Biochemist: The target is the sulfurtransferase TusA from Hyphomicrobiales: MTDAPPVLDLSGLKCPLPVLRTRKALRGLEPGAQLTVLCTDPVSVIDIPHLVTQEGDRLVSQGRDEGVFRFTIEKGGA

The starting antibody Fv, numbered sequentially along its heavy (H:) and light (L:) chains, is: VH: QVQLQQSGPGLVKPSQTLSLTCGISGDSVTNDLVTWNWLRQSPSRGLEWLGRTYYFEKWYNDYAVSMKSRITINPDTSRNQFSLQLNSVTPEDTAVYYCARKLTLITEENPKDLIVWGRGTLVTVSS VL: QSVLTQPPSASGTPGQRVTISCSGSSSDIVLLLVNWYQQVPGKPPKLLIYYNSQRLSGVSDRFSGSKSGTSASLAISGLQSEDEADYYCEALLIGSTAWVFGGGTKLTVL

A model of the two together, with the target as the first chain:
Amino acid sequence: MTDAPPVLDLSGLKCPLPVLRTRKALRGLEPGAQLTVLCTDPVSVIDIPHLVTQEGDRLVSQGRDEGVFRFTIEKGGA
Amino acid sequence: QVQLQQSGPGLVKPSQTLSLTCGISGDSVTNDLVTWNWLRQSPSRGLEWLGRTYYFEKWYNDYAVSMKSRITINPDTSRNQFSLQLNSVTPEDTAVYYCARKLTLITEENPKDLIVWGRGTLVTVSS
Amino acid sequence: QSVLTQPPSASGTPGQRVTISCSGSSSDIVLLLVNWYQQVPGKPPKLLIYYNSQRLSGVSDRFSGSKSGTSASLAISGLQSEDEADYYCEALLIGSTAWVFGGGTKLTVL
């Protein structure tokens, strides 16, 4: 039984890797499944939300702690 | 279950190249949800991350700043392994060397496999 | 000198709470993500805590981690003789793409 979504750890990676890896991971999810993405590249604050919109998915929550950025994303319906 | 098998010479002369290999069973070196790491440990410096290689549509490397000028980490897909080369070694490079697999995707089903270590290889740099 | 500073040693008696610190060597060194490892002689390090405070499955709840700005701490409550080991912090620093280890702390249980 899972209580939390999987975490895709992209810490220490720089553009374009966070977007590319997030896109692939999202496309592997079934509708309604969630993924948390963890980034440290500052451009991710712009790039990840834009990707979520482009994919037709939903940004459930977004957090920031001293240069660590977390995005919880829910895969949209088919 | 993932296991890492290290091999390579335990004695290297100063100014030469240290070469080690890490064989992988239970996973593929091209798995794009993991990274393949080298670390070392000595009494004088403790534990050090040296660098990593990983595959995502192509191969990438990241190296510790202190090691960048001397280190190369290469995958070998045909043998399902990855290697460490450290050039121009001195006695300060004497250490136990570890390879390790780190997960990029962390799920509830695999939390204790977040990092899998090789058993370590003592490499002594001496005349 | 090491970018991450740990005390070289720490000690306590059974049942006590002991903390081990991990600090950036200057106020400019902000810790983003911190992991803690336990190492007994002759074995590879064992991950205890990751992402500052998350305990790896199977690790006793006597171990806990915290982070604030330039420093992090590993706490061990209810100290037991088998806790005698070396402890390492590992951190991703602000602006960095590489992880760095602290110098390690030898914990002695008296």

Structural biologist: All the structures and effects we discuss are computed, not measured.

Biochemist: With L:Leu33 to Tyr, is predicted binding tightened or loosened?

Structural biologist: Loosened, by the look of it. This CDR-L1 leucine packs against the target's Val68, whereas tyrosine meets Leu38 instead. The larger ring probably fits less well, so the starting design remains our reference.

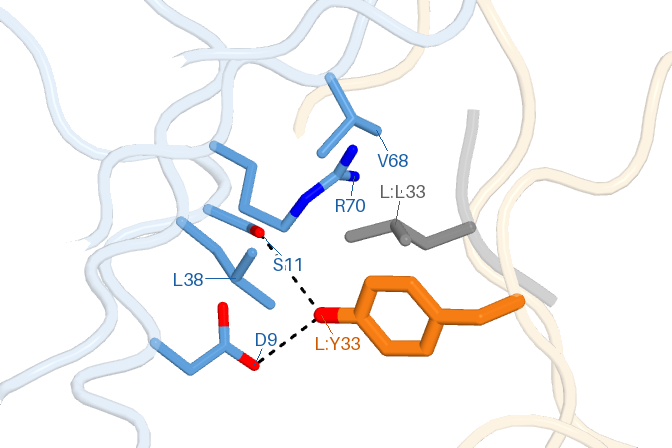
L:Leu33 to Tyr near target Leu38 and Val68, with the old side chain gray, the new orange and target residues blue. The close-ups each come from a single predicted structure, whose polar contacts are dashed; some don't hold up in repeat predictions, and the text doesn't count them.

Biochemist: Does L:Leu32 to Val make the antibody stickier?

Structural biologist: No, about equally sticky in the prediction, so we keep leucine. Valine reaches the same target residues, Thr40, Gly67 and Val68. Elsewhere, H:Glu108 trades contact with target Thr2 for a hydrogen bond to Ala4's backbone.

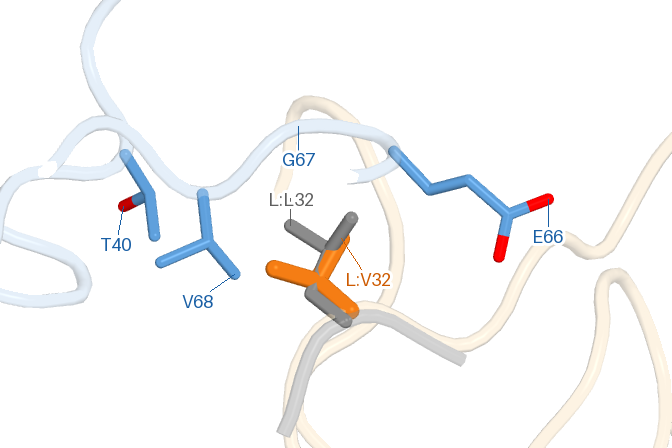
L:Leu32 to Val beside target Thr40, Gly67 and Val68.

Biochemist: Would dropping the mutant with H:Lys112 to Asn, L:Ile29 to Val and L:Ile94 to Glu mean missing a better binder?

Structural biologist: Yes, it is predicted to bind better and becomes the reference. None of these loop positions steadily touches the target, before or after. H:Glu108 gains that Ala4 bond, but it brought no benefit last time, so the contacts leave this improvement unexplained.

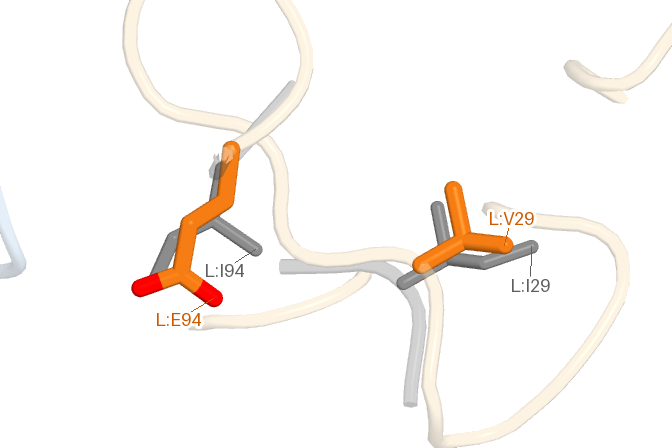
L:Ile94 to Glu and L:Ile29 to Val, with no target residue close enough to draw.

Biochemist: With L:Leu33 to Tyr and L:Tyr51 to Ile, would it hold on more firmly?

Structural biologist: No, far less firmly, the model says. In CDR-L2, L:Tyr51 hydrogen-bonds to target Asp9 and packs against it and Leu38; isoleucine keeps only Leu38. The new L:Tyr33 leaves Val68 for Asp9 and Ser11, bonding to Asp9, but apparently cannot compensate. Either mutation could contribute to the loss.

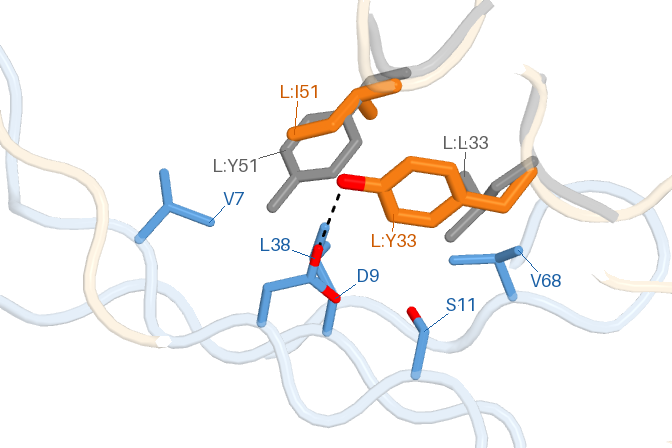
L:Leu33 to Tyr and L:Tyr51 to Ile around target Asp9, Ser11, Leu38 and Val68.

Biochemist: Do H:Phe56 to Tyr and H:Lys58 to Arg, in CDR-H2, tighten or loosen binding?

Structural biologist: They loosen it, by prediction. Both rings lie against the target's helical Leu20, Arg21 and Lys24, and tyrosine adds a hydrogen bond to Leu20's backbone. Neither residue at H:58 makes steady contact. Perhaps the bond doesn't repay stripping water from the hydroxyl, though we can't separate the mutations.

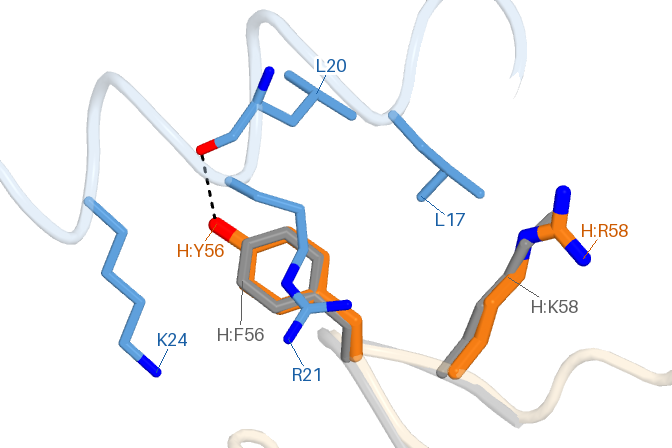
H:Phe56 to Tyr and H:Lys58 to Arg, with target Leu20, Arg21 and Lys24.

Biochemist: Is it stickier with H:Pro111 to Arg and H:Leu114 to Ile?

Structural biologist: Yes, stickier in the model, and both join the reference. Neither CDR-H3 position has a lasting target contact in either version, and H:Glu108 even loses its Ala4 bond. Replacing a rigid proline might let the loop settle differently, but that is conjecture.

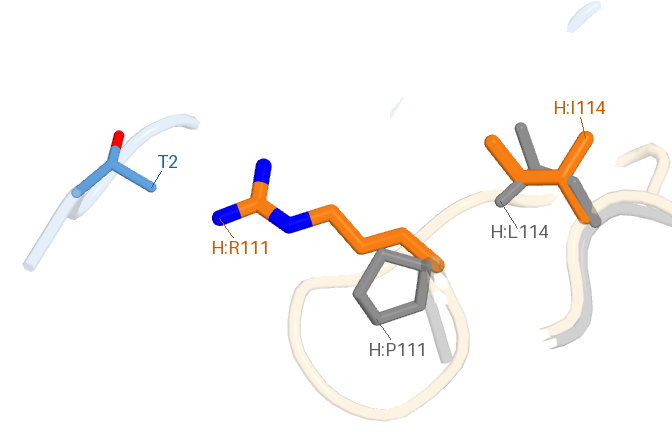
H:Pro111 to Arg and H:Leu114 to Ile, with target Thr2.

Biochemist: I'm tempted to skip L:Leu31 to Ile. Would I miss a better binder?

Structural biologist: No, it is expected to bind about the same, so leucine stays. These similar hydrophobic side chains both lack steady contact with the target.

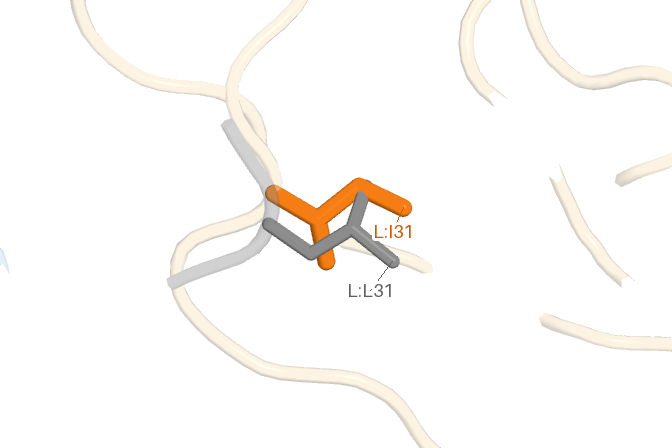
L:Leu31 to Ile, with no target residue within drawing range.

Biochemist: Had H:Phe56, L:Leu32 and L:Leu33 all become Tyr, would the grip be firmer?

Structural biologist: No, the computed grip is much weaker. H:Tyr56 again bonds to target Leu20. L:Tyr32 adds Val68 to its Thr40 and Gly67 contacts, while L:Tyr33 keeps Val68, adds Leu38 and hydrogen-bonds to Arg70. However, L:Leu92 loses target Thr40. Neighboring rings may crowd this patch despite the added contacts.

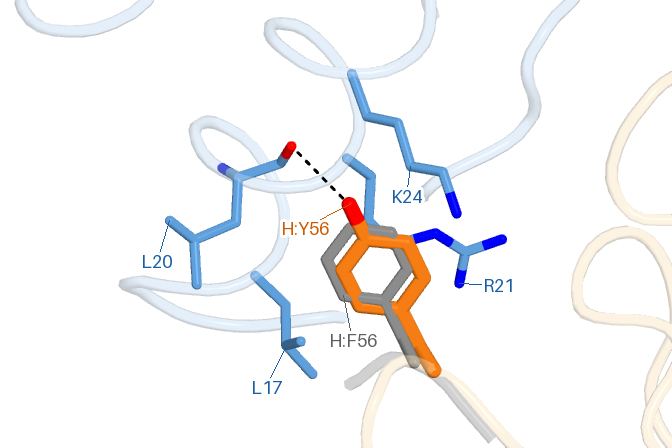
H:Phe56 to Tyr against target Leu20, Arg21 and Lys24.

Biochemist: With H:Ile115 to Gln and L:Thr97 to Asn, is binding tighter or looser?

Structural biologist: Looser, going by the prediction. In CDR-L3, threonine touches target Gly12 and Lys14; the more polar asparagine keeps only Gly12. That may be the cost, although H:115, without steady contact either way, could matter indirectly.

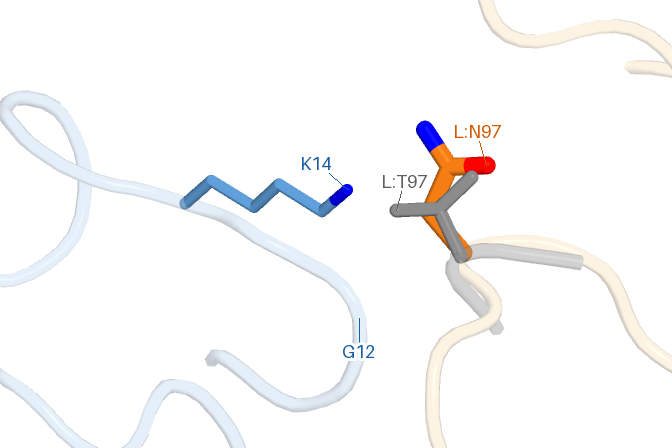
L:Thr97 to Asn beside target Gly12 and Lys14.

Biochemist: Do H:Asp32 to Tyr, H:Thr107 to Ile and L:Leu32 to Gln make it stickier?

Structural biologist: No, far less sticky, as modelled. In CDR-H1, tyrosine preserves the backbone hydrogen bond to target Arg21 but replaces aspartate's salt bridge to Lys24 with simple packing. H:107 still rests on Pro6, and L:Gln32 keeps Thr40 while now bonding to Gly67's backbone. I suspect the lost charge pair, though it isn't tested alone.

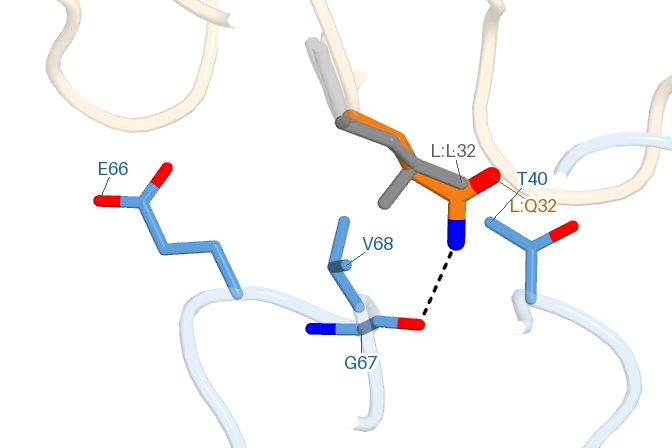
L:Leu32 to Gln beside target Thr40 and Gly67.

Biochemist: Would omitting the mutant with H:Tyr54 to Ile, H:Tyr60 to Trp and L:Ser96 to Thr cost us a better binder?

Structural biologist: No, drop it; predicted binding declines. H:54 still grazes target Leu13 and Arg21 but loses its faint touch on Leu17. H:60 still packs against Leu17, and L:96 still brushes Gly12. Such small contact changes don't identify the cause.

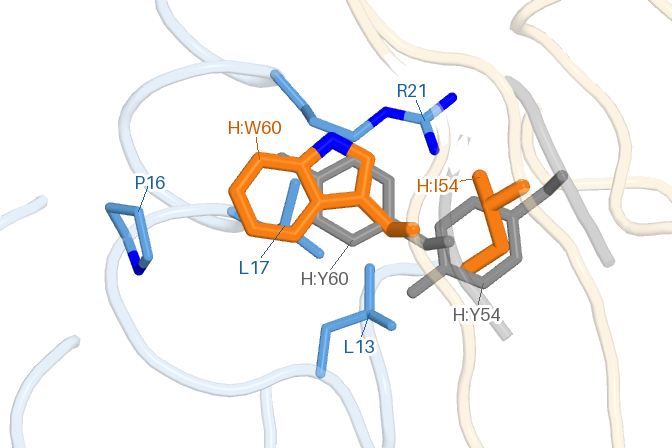
H:Tyr54 to Ile and H:Tyr60 to Trp near target Leu13, Leu17 and Arg21.

Biochemist: Would L:Trp99 to Thr give a firmer hold?

Structural biologist: Yes, a firmer predicted hold, making this the reference. The CDR-L3 tryptophan only skims target Ser11, and threonine makes no steady contact. Meanwhile, L:Leu32 exchanges target Thr40 for Val68, and L:Thr97 loses Gly12. Removing bulk may let the light chain seat better.

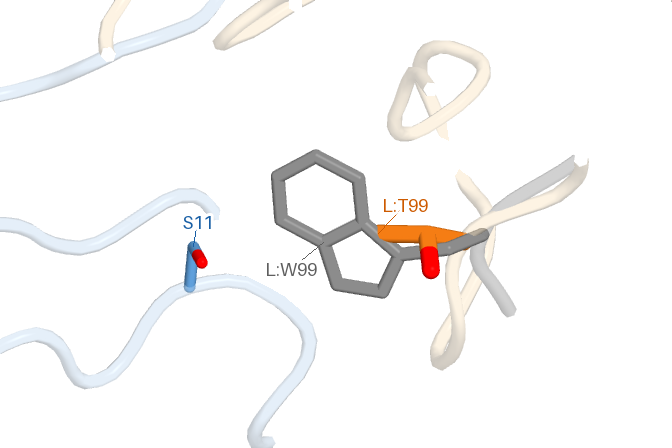
L:Trp99 to Thr near target Ser11.

Biochemist: Does L:Gln54 to Lys tighten or loosen things?

Structural biologist: Seemingly neither, in the model, so glutamine stays. Neither side chain engages the target from this CDR-L2 position, leaving the added charge without a steady partner there.

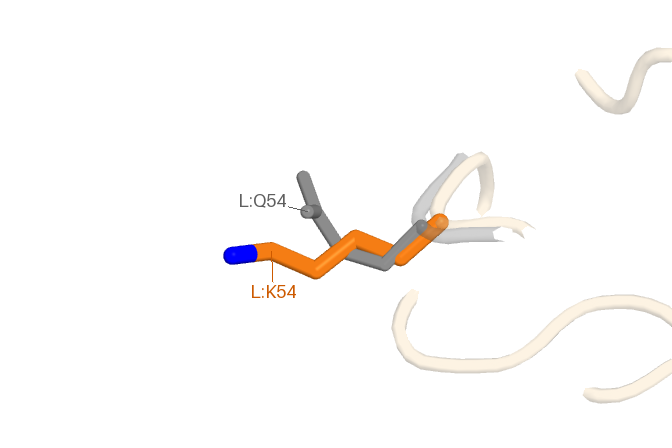
L:Gln54 to Lys, with no target residue near enough to show.

Biochemist: Is the antibody stickier with L:Gly95 to Trp?

Structural biologist: No, computed binding is about equal, so we retain glycine. It hardly reaches target Lys14, whereas tryptophan packs against Pro42. Elsewhere H:Glu108 loses target Asp3, perhaps offsetting any gain.

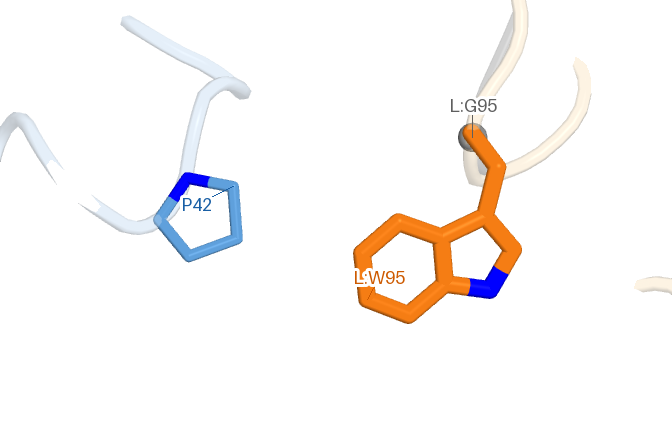
L:Gly95 to Trp beside target Pro42.

Biochemist: Would I miss a better binder by dropping H:Thr104 to Asp, H:Leu105 to Thr and L:Glu94 to Ala, made together?

Structural biologist: No, predicted binding falls sharply. H:Asp104 keeps the backbone pairing with target Asp9 and adds a salt bridge to Arg21. But H:Leu105 packs against Pro6 and Leu8, which the smaller, polar threonine only grazes. L:94 also loses its slight contact with target Glu66 and Gly67. Lost hydrophobic packing is a plausible cause, though not isolated.

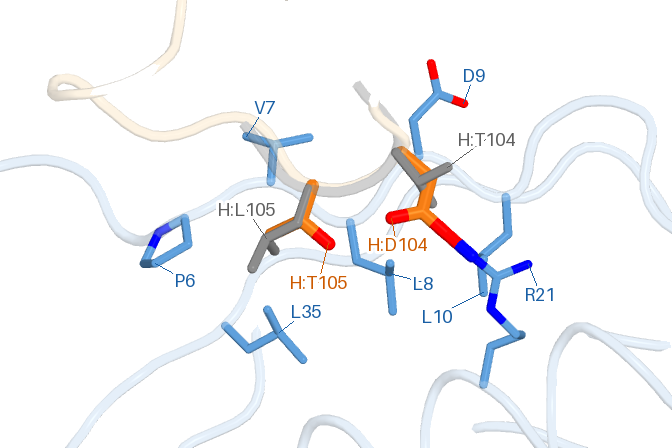
H:Thr104 to Asp and H:Leu105 to Thr near target Pro6, Leu8, Asp9 and Arg21.

Biochemist: Which design is best overall?

Structural biologist: The reference carrying H:Pro111 to Arg, H:Lys112 to Asn, H:Leu114 to Ile, L:Ile29 to Val, L:Ile94 to Glu and L:Trp99 to Thr. It is predicted to bind far better than the start, with a confidently modelled interface.

Its sequence is: VH: QVQLQQSGPGLVKPSQTLSLTCGISGDSVTNDLVTWNWLRQSPSRGLEWLGRTYYFEKWYNDYAVSMKSRITINPDTSRNQFSLQLNSVTPEDTAVYYCARKLTLITEENRNDIIVWGRGTLVTVSS VL: QSVLTQPPSASGTPGQRVTISCSGSSSDVVLLLVNWYQQVPGKPPKLLIYYNSQRLSGVSDRFSGSKSGTSASLAISGLQSEDEADYYCEALLEGSTATVFGGGTKLTVL

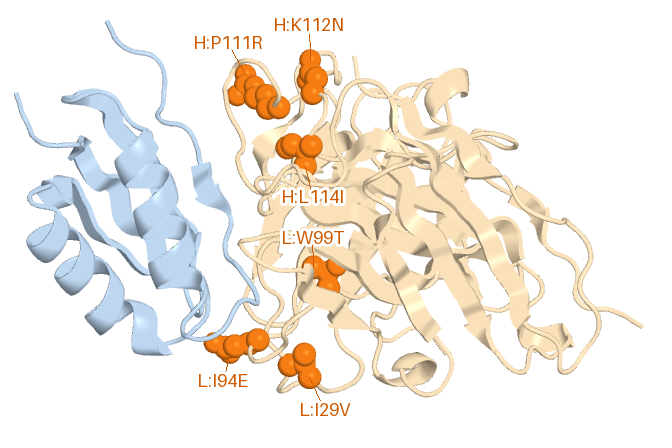
The final complex, target pale blue and antibody pale orange, with changed side chains as orange spheres.

Biochemist: So what does this target want from a binder?

Structural biologist: The predictions favor backbone pairing of H:104 and H:106 with the target's strand at Asp9 and Val7, with hydrophobic H:Leu105 covering Pro6 and Leu8. On the target's helix, they favor acidic H:Asp32 opposite Lys24, H:Phe56 over Leu20, Arg21 and Lys24, and H:Tyr60 on Leu17.

In the light chain, they favor modest aliphatic side chains at L:32 and L:33 by target Val68, L:Tyr51 bonding to Asp9, and L:Thr97 against Lys14. Many of these preferences rest on combined mutations. L:Leu92 against target Ser11 and Thr40, and the salt bridge from L:Lys67 to Glu66, persist but go untested.

The predicted gains come from loop positions with little or no target contact, including a smaller residue at L:99. The predictions argue against tyrosine at L:33, and against giving up existing packing or charge pairs for an extra polar bond.